The target was a four-helix bundle copper-binding protein from Niabella.

Target sequence: METFGNRMAELLNRCAAVCDHCAAACLKEKEVELLAACIEADMACAAVCRTTALLLELGIGEQNALLLCAEVCKHCADECNKHEHDHCRACTEICNECAVECGQSAVA

Starting nanobody binder, numbered sequentially rather than by an antibody scheme: QVQLQESGGGLVQAGGSLRLSCKASGISVSEAMMTWYRQAPGKERELVALITSSDEPNTVDSVKGRFTISRDNVQNTVYLEMNNLKPEDTAVYYCNAISVRRFGKYWGQGTQVTVSS

Modelled complex:
């Protein structure tokens, strides 16, 4: 059952995976205590993105999920953007994309 | 304590304009997603417009081109500029904030907009 929601769900799941990767990579860095806020944001963003993707597939609560997801993704992008690691830059990029797409989808 | 206070509502003729204001305290409008909702009598509350923390505005199709959402971080205030108003825009308008940092969703008490034909 392919719909326009499938493309959004694919973005959300990809964002979640990048956030999980970023959190795991942050834990291996020497300066890990300086990355604590980034790790926390990554974990929250991954959880909300996966939940939002599920709710879009179920057709339940889409607008509210997208609004929350947009804000969580923006927060995560801002936290990751404070750091120069490759995994933080990758997370910043996809979370910014996800935040924009969620906000646009919430009003559609 | 977070408080959102709407103002600027009133009675206006069709085709007229109003600007709604949402003054925030206890939360920075620059660190939250700010939204406007409306609720017409007997209807469910519906999203009208939002502005992200990156200043990206979005509006629903029914008001696109007529309504503009904006934010003033110095005054800690969000605006909804409403032009070419129609009777179907008659509703109570609510300001809303979603904040990850505060782990909360906050509502104002609403301001009435009435558009007469």
């Amino acid at each position: 059952m392919e719909t326009f929601g499938n493309r959004m769900a694919e973005l959300l799941n990809r964002c979640a995976a990048v956030c999980d990767h970023c959190a795991a990579a942050c834990l291996k860095e020497k300066e890990v205590e300086l990355l604590a806020a980034c790790i926390e944001a990554d974990m929250a963003c991954a959880a909300v993105c996966r939940t939002t993707a599920l709710l879009l597939e179920l057709g339940i609560g889409e607008q509210n999920a997208l609004l929350l997801c947009a804000e969580v993704c923006k927060h995560c992008a801002d936290e990751c953007n404070k750091h120069e690691h490759d995994h933080c830059r990758a997370c910043t990029e996809i979370c910014n994309e996800c935040a924009v797409e969620c906000g646009q989808s919430a009003v559609a | 304590q977070v408080q959102l206070q709407e103002s600027g509502g009133g009675l206006v003729q069709a085709g007229g304009s109003l600007r709604l204001s949402c003054k925030a305290s206890g939360i920075s409008v620059s660190e939250a997603m700010m939204t406007w909702y409306r609720q017409a009598p007997g209807k469910e509350r519906e999203l009208v417009a939002l502005i992200t923390s990156s200043d990206e505005p979005n509006t629903v199709d029914s008001v696109k081109g007529r309504f503009t959402i904006s934010r003033d971080n110095v005054q800690n205030t969000v605006y909804l500029e409403m032009n070419n108003l129609k009777p179907e825009d008659t509703a109570v308008y609510y300001c809303n904030a979603i904040s990850v940092r505060r782990f909360g969703k906050y509502w104002g008490q609403g301001t009435q907009v009435t558009v007469s034909s």

All structures and outcomes described here were predicted by computation, and none was measured experimentally.

## Mutant 1: S54G

As a result of S54G, in CDR2 of the starting design, the binder gained a great deal of predicted affinity. Ser54 had only grazed target Lys74, and glycine did the same. Elsewhere, binder Met33 lost a backbone hydrogen bond to target Glu71, so the contacts did not explain the gain. Glycine can adopt backbone angles that are unfavorable for other residues, and it may have let the loop settle more comfortably against the target. This mutant became the template, the design on which further changes were made.

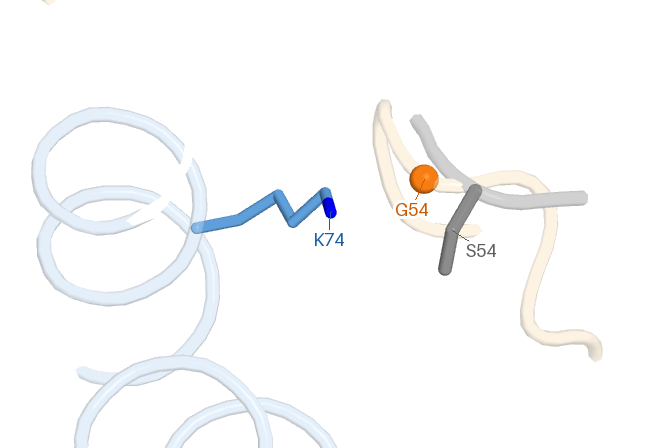
S54G near target Lys74, with the old side chain in gray, the new one in orange and target residues in blue. These views use one predicted model apiece and draw its polar contacts as dashes; the description keeps to bonds found in a majority of the models.

## Mutant 2: N58F

N58F, in CDR2, appeared to impair predicted binding. Asn58 had rested against target Gln104 and Val107, and the larger phenylalanine extended this contact to target Val100 and Gly103. Its neighbors rearranged: binder Leu50 moved from target Val107 to Leu67, and binder Thr52 met target Lys74. Binder Met33 lost target Ala70, and binder Glu56 lost target Val100. The ring was chemically suited to this largely nonpolar patch, but in this template its wider coverage may not have offset the shifts around it. The change was not kept.

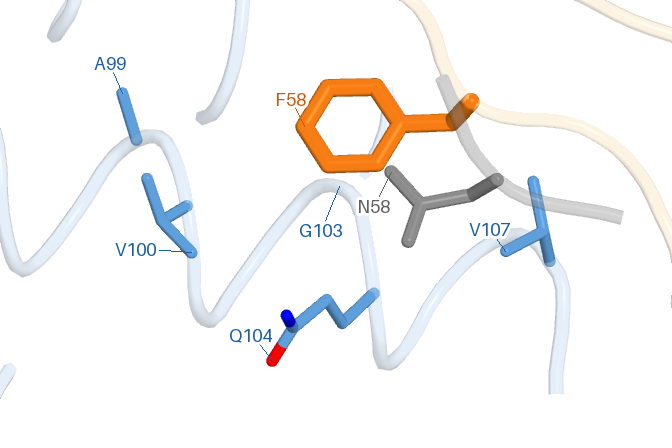
N58F with target Ala99, Val100, Gly103, Gln104 and Val107.

## Mutant 3: K105M

When K105M was introduced into CDR3, the predicted verdict for binding was essentially no change. Lys105 had brushed target Asn64, whereas methionine made no persistent contact with the target. Neither the positive charge nor that marginal contact seemed to contribute much, and the template retained lysine.

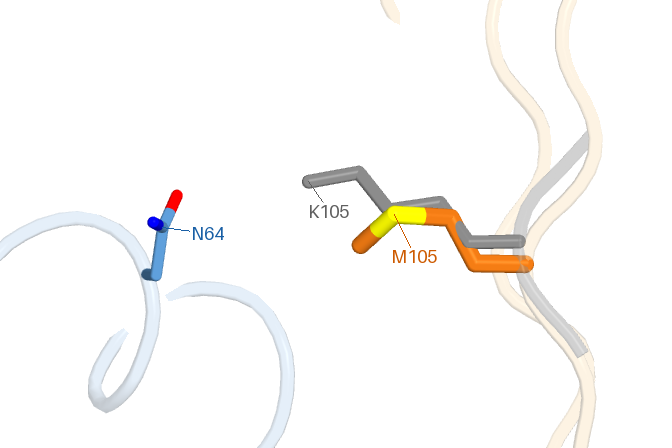
K105M near target Asn64.

## Mutant 4: S53K

S53K, in CDR2, rendered the binder far less potent than the template at binding the target, according to the prediction. Ser53 had been hydrogen-bonded to target Glu71 through both its backbone and its side chain. Lysine replaced these bonds with a salt bridge to Glu71 and lay against that residue and target Lys74 and His75. Binder Met33 also lost target Ala70, and framework Leu47 lost target Val107. A flexible, charged side chain was probably a poor substitute for short, directional hydrogen bonds, even with an opposite charge to pair with. Ser53 was retained.

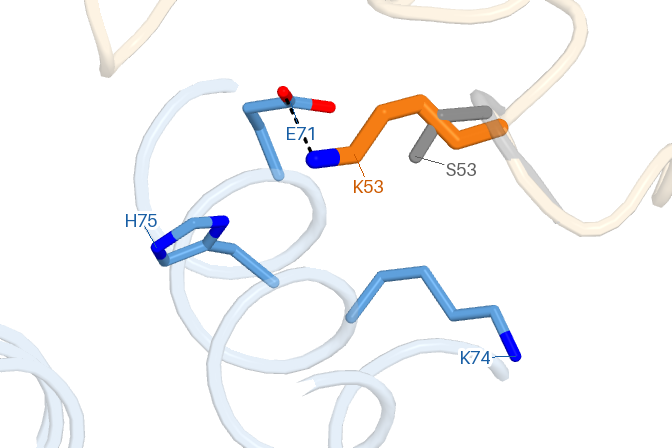
S53K with target Glu71, Lys74 and His75.

## Mutant 5: T52L

The binder was changed by T52L in CDR2, with no net effect on predicted binding. Thr52 had made only glancing contact with target Glu71. Leucine reached target Ala70 and Ala99, whose small methyl side chains offered a natural surface for an aliphatic group. Binder Met33 lost its own contact with Ala70, however, so one nonpolar contact may simply have been traded for another. The template stayed as it was.

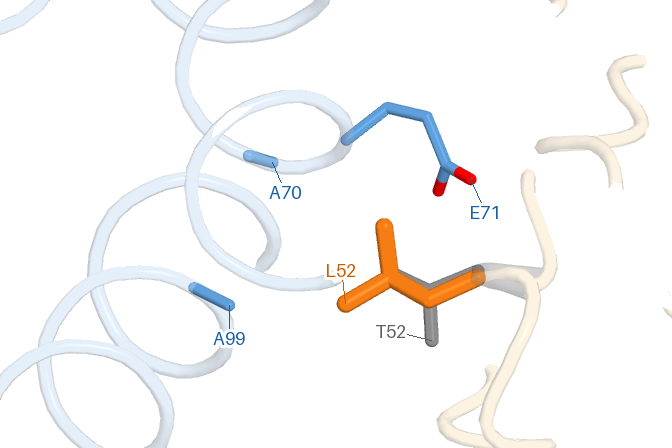
T52L with target Ala70, Glu71 and Ala99.

## Mutant 6: S53N

For the CDR2 mutant S53N, predicted affinity was far lower than for the template. Asparagine lay against target Lys74 and made neither of the hydrogen bonds that serine had formed with target Glu71. Binder Met33 again lost target Ala70. Together with the lysine mutant, this suggested that polarity alone was insufficient at position 53, and that the short reach of serine was needed to hold the loop close to the carboxylate. The change was discarded.

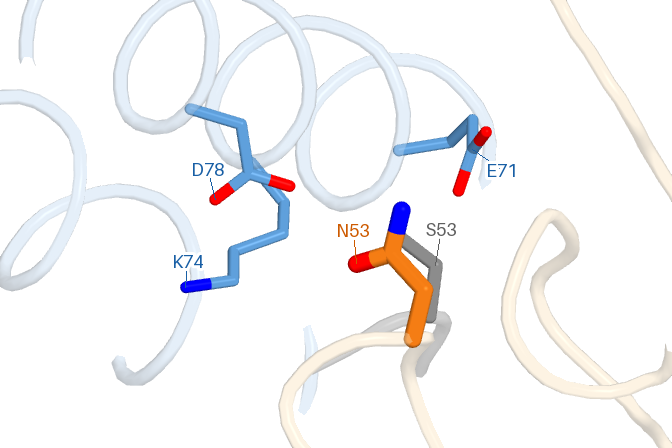
S53N with target Glu71, Lys74 and Asp78.

## Mutant 7: T52L and N58F

As a result of combining T52L and N58F in CDR2, predicted affinity was gained. Leu52 exchanged the marginal contact of threonine with target Glu71 for contacts with target Ala70, Lys74 and Ala99. Phe58 again covered target Val100 and Gly103 as well as Gln104 and Val107. As with N58F alone, binder Leu50 moved from target Val107 to Leu67, binder Met33 lost target Ala70, and binder Glu56 lost target Val100.

Separately, T52L had been neutral and N58F unfavorable, so the benefit belonged to the pair. Leucine at target Ala99 and phenylalanine at the adjacent target Val100 may have formed a continuous nonpolar surface, with leucine also covering the alanine that Met33 had left. The double mutant became the template.

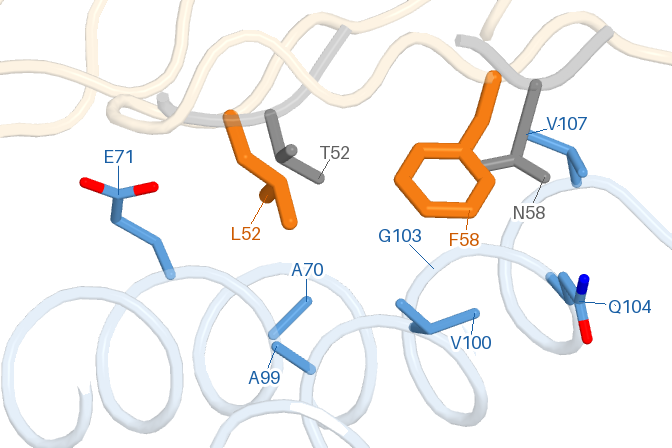
T52L and N58F with target Ala70, Glu71, Ala99, Val100, Gly103, Gln104 and Val107.

## Mutant 8: E31D and L50Y

E31D in CDR1, together with L50Y in CDR2, appeared to impair predicted binding severely. Asp31, like the glutamate before it, only skimmed target Glu71. Tyr50 kept the contact of leucine with target Leu67, added Gly103 and Val107, and formed a hydrogen bond to the backbone of target Gly103. These additions did not account for the loss. Tyrosine may have crowded a patch already occupied by binder Phe58, but its effect could not be separated from that of E31D. Neither change was kept.

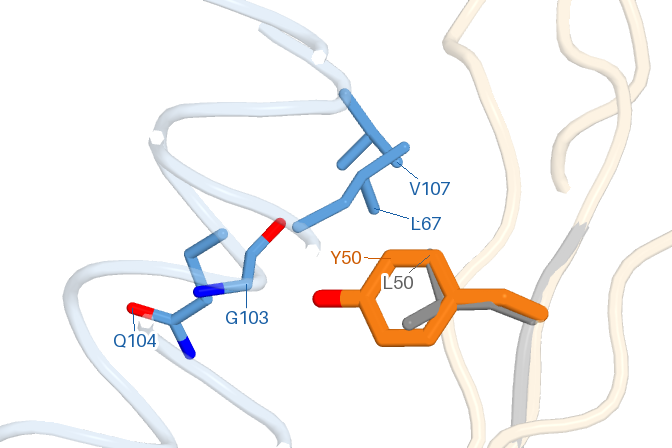
L50Y with target Leu67, Gly103, Gln104 and Val107.

## Mutant 9: M33H and E56L

When M33H in CDR1 and E56L in CDR2 were introduced together, the predicted verdict was a large impairment. His33 preserved the contacts of methionine with target Leu67 and Glu71 and added a hydrogen bond to the Leu67 backbone. Glu56 had grazed target Val100, and leucine lightly touched both that residue and target Lys74. A rigid, polar ring may have fitted beside Leu67 less well than flexible methionine, and leucine removed a negative charge near Lys74. Either could have contributed, and the template retained Met33 and Glu56.

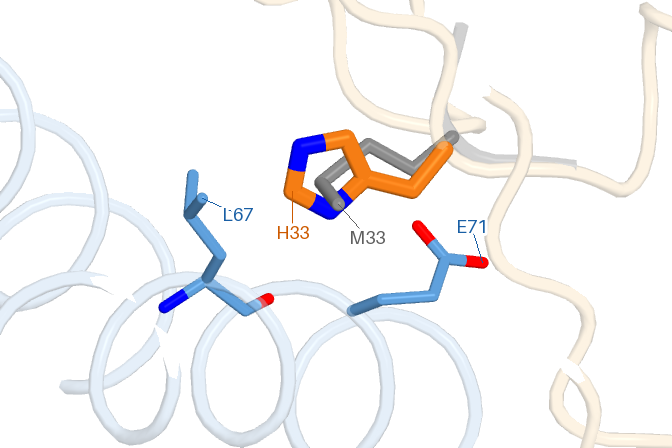
M33H with target Leu67 and Glu71.

## Mutant 10: A32G and G54S

A32G in CDR1, combined with the reversion G54S in CDR2, rendered the binder much less potent than the template in predicted binding. Position 32 remained in marginal contact with target Glu71. Ser54 pressed against target Lys74, which glycine had only brushed, while binder Leu52 lost Lys74 and binder Ser53 lost its backbone hydrogen bond to Glu71. The result agreed with the first mutant in suggesting that the loop sat better with glycine at position 54, although A32G may have shared in the loss. Both changes were discarded.

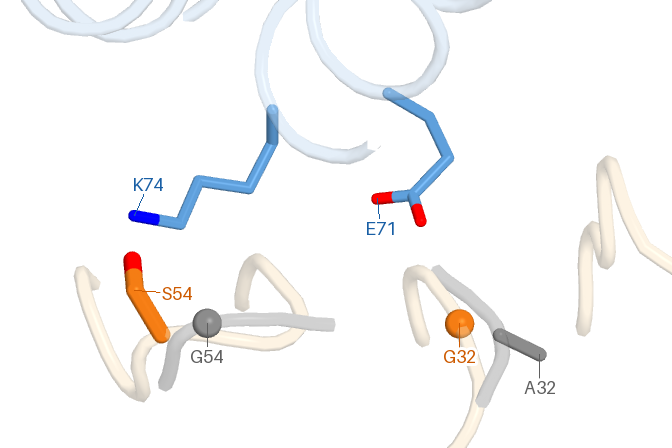
A32G and G54S with target Glu71 and Lys74.

## Mutant 11: V29T

The binder was changed by V29T in CDR1, and no net effect on predicted binding followed. Neither valine nor threonine was in sustained contact with the target. The two are similar in size and branching, and exchanging a methyl for a hydroxyl away from the interface seemed to matter little. The template was unchanged.

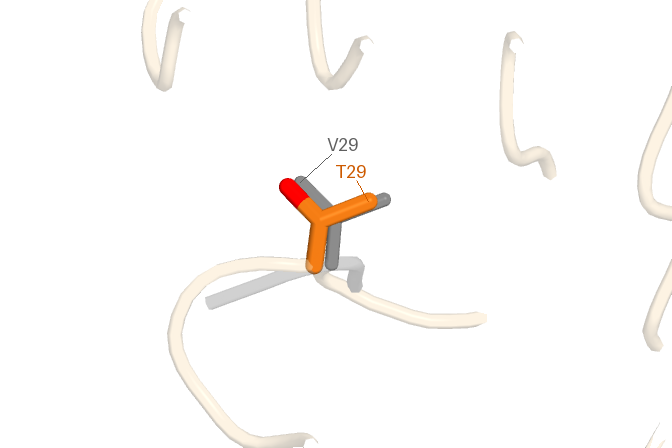
V29T, with no target residue close enough to be drawn.

## Mutant 12: P57A

For the CDR2 mutant P57A, predicted affinity was higher than for the template. Neither proline nor alanine made a lasting contact with the target, so the contacts offered no explanation. Position 57 lay between binder Glu56 and Phe58, and releasing the backbone restriction of proline may have helped these neighbors sit against the target. This mutant became the template.

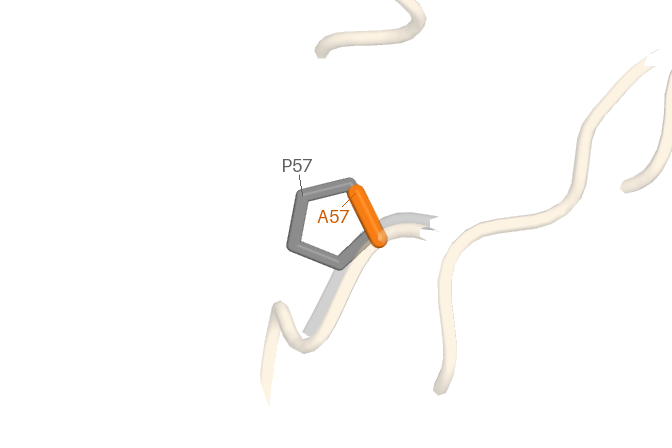
P57A, with no target residue near enough to be shown.

## Mutant 13: V29T

As a result of V29T, now made in the template carrying Ala57, predicted affinity was neither appreciably gained nor lost. This CDR1 position again stayed clear of the target with either side chain, so the change in CDR2 had apparently given it no new role. Val29 was retained.

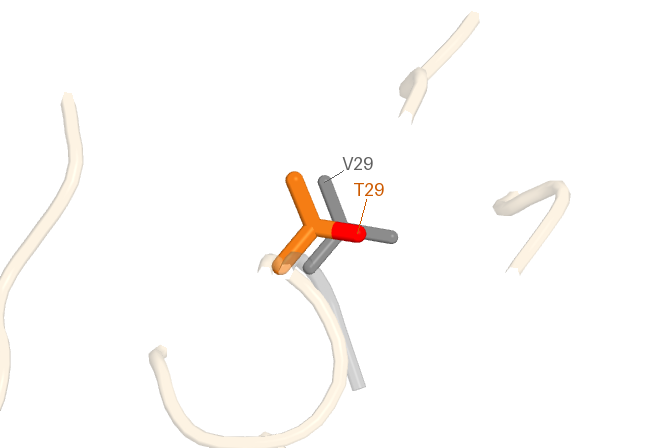
V29T, with no target residue within drawing range.

## Mutant 14: S28T

S28T, also in CDR1, appeared to have no real effect on predicted binding. Neither residue engaged the target consistently. Threonine preserved the hydroxyl and added only a methyl group, which was presumably easy to accommodate outside the interface. The change was not carried forward.

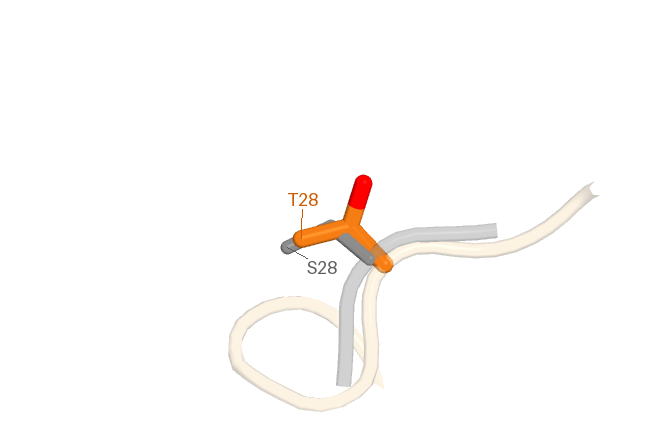
S28T, with no target residue close enough to be drawn.

## Mutant 15: M33I

When M33I was introduced into CDR1, the predicted verdict for binding was impairment. Met33 had lain against target Leu67 and Glu71, whereas isoleucine contacted Ala70 and Glu71. Binder Leu52 shifted from target Ala70 to target Val100, which binder Glu56 also reached, and binder Ile98 picked up target Leu67. Binder Ser53 lost both its backbone and side-chain hydrogen bonds to Glu71.

Isoleucine was nonpolar like methionine, but its branching near the backbone may have displaced CDR2. Together with the histidine-containing mutant, this was consistent with a preference for a flexible, unbranched side chain here. Met33 was retained.

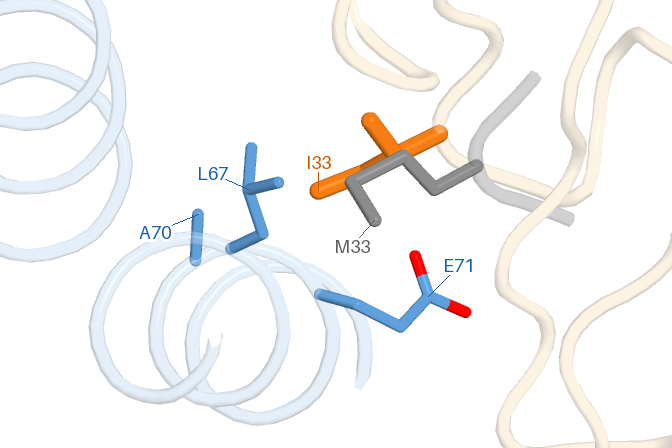
M33I with target Leu67, Ala70 and Glu71.

## Mutant 16: A32Y

A32Y, in CDR1, rendered the binder less potent than the template in predicted binding. Despite its size, tyrosine touched target Glu71 as lightly as alanine had, and the contacts did not explain the decline. The ring may have disturbed the loop beside binder Met33 without gaining any useful target surface. The change was discarded.

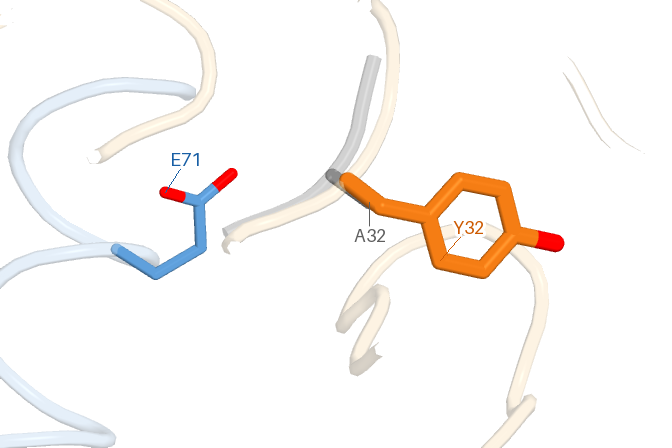
A32Y near target Glu71.

## Mutant 17: S53P and V100L

The binder was changed by S53P in CDR2 and V100L in CDR3, and a large impairment of predicted binding followed. Proline, which has neither a backbone NH nor a hydroxyl, lost the hydrogen bonds to target Glu71 and lay against target Lys74. Binder Glu56 gave up its contact and salt bridge with Lys74 and moved onto target Val100. In CDR3, leucine kept the contacts of valine with target Glu71, Val72 and His75. The earlier substitutions of Ser53 made proline the likelier cause, although the two changes were not tested separately. Neither was kept.

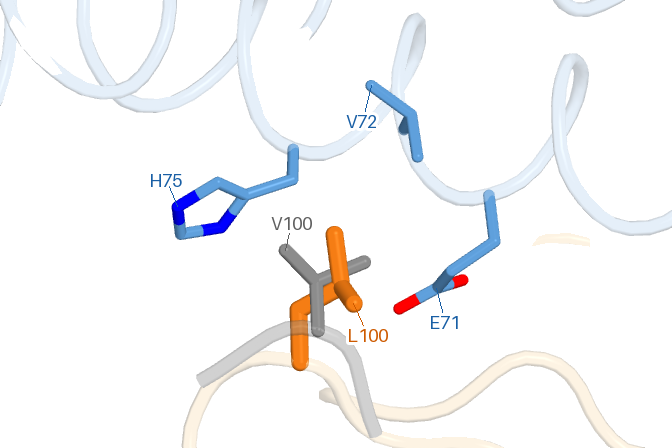
V100L with target Glu71, Val72 and His75.

## Final design

The best design was mutant 12, which carried T52L, S54G, P57A and N58F, all in CDR2. Its predicted binding was far better than that of the starting design, and its interface was modelled with confidence.

Final sequence: QVQLQESGGGLVQAGGSLRLSCKASGISVSEAMMTWYRQAPGKERELVALILSGDEAFTVDSVKGRFTISRDNVQNTVYLEMNNLKPEDTAVYYCNAISVRRFGKYWGQGTQVTVSS

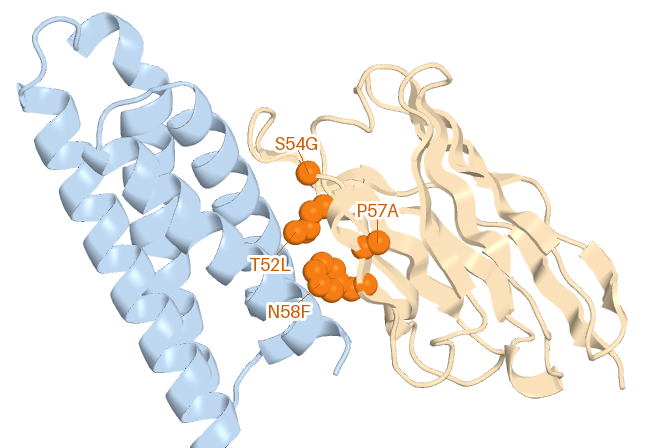
The whole final complex, with the target in pale blue, the binder in pale orange and the side chains that differ from the start as orange spheres.

## What the predictions favored

On the polar side of this helical site, the predictions favored a small hydrogen-bonding residue, binder Ser53, against target Glu71. Every mutant that lost its backbone bond to Glu71 fared worse. Binder Glu56 supplied a salt bridge to target Lys74, although it was never changed alone. Glycine at binder position 54 and alanine rather than proline at 57 were preferred, probably for their effects on the loop backbone.

The rest of the interface was largely carried by nonpolar side chains. Binder Leu52, on target Ala70, Lys74 and Ala99, and binder Phe58, on target Val100, Gly103, Gln104 and Val107, were favored only as a pair. Flexible binder Met33 lay against target Leu67 and Glu71, with binder Leu50 also on Leu67. Binder Val100 covered target Glu71, Val72 and His75. Framework Leu47 and Val60 met target Val107, with Leu47 also reaching Gln63, but neither was varied.

The predictions disfavored replacing binder Ser53, even with other polar residues, and placing branched isoleucine at position 33 or bulky tyrosine at 32. Tyr50 and His33 were suspect, although each was tested only alongside another change, and the substitutions at binder positions 28, 29 and 105 made little difference. Added contacts, including new hydrogen bonds or a salt bridge, did not reliably improve predicted binding, which was best when broader nonpolar coverage left the hydrogen bonds between binder Ser53 and target Glu71 intact.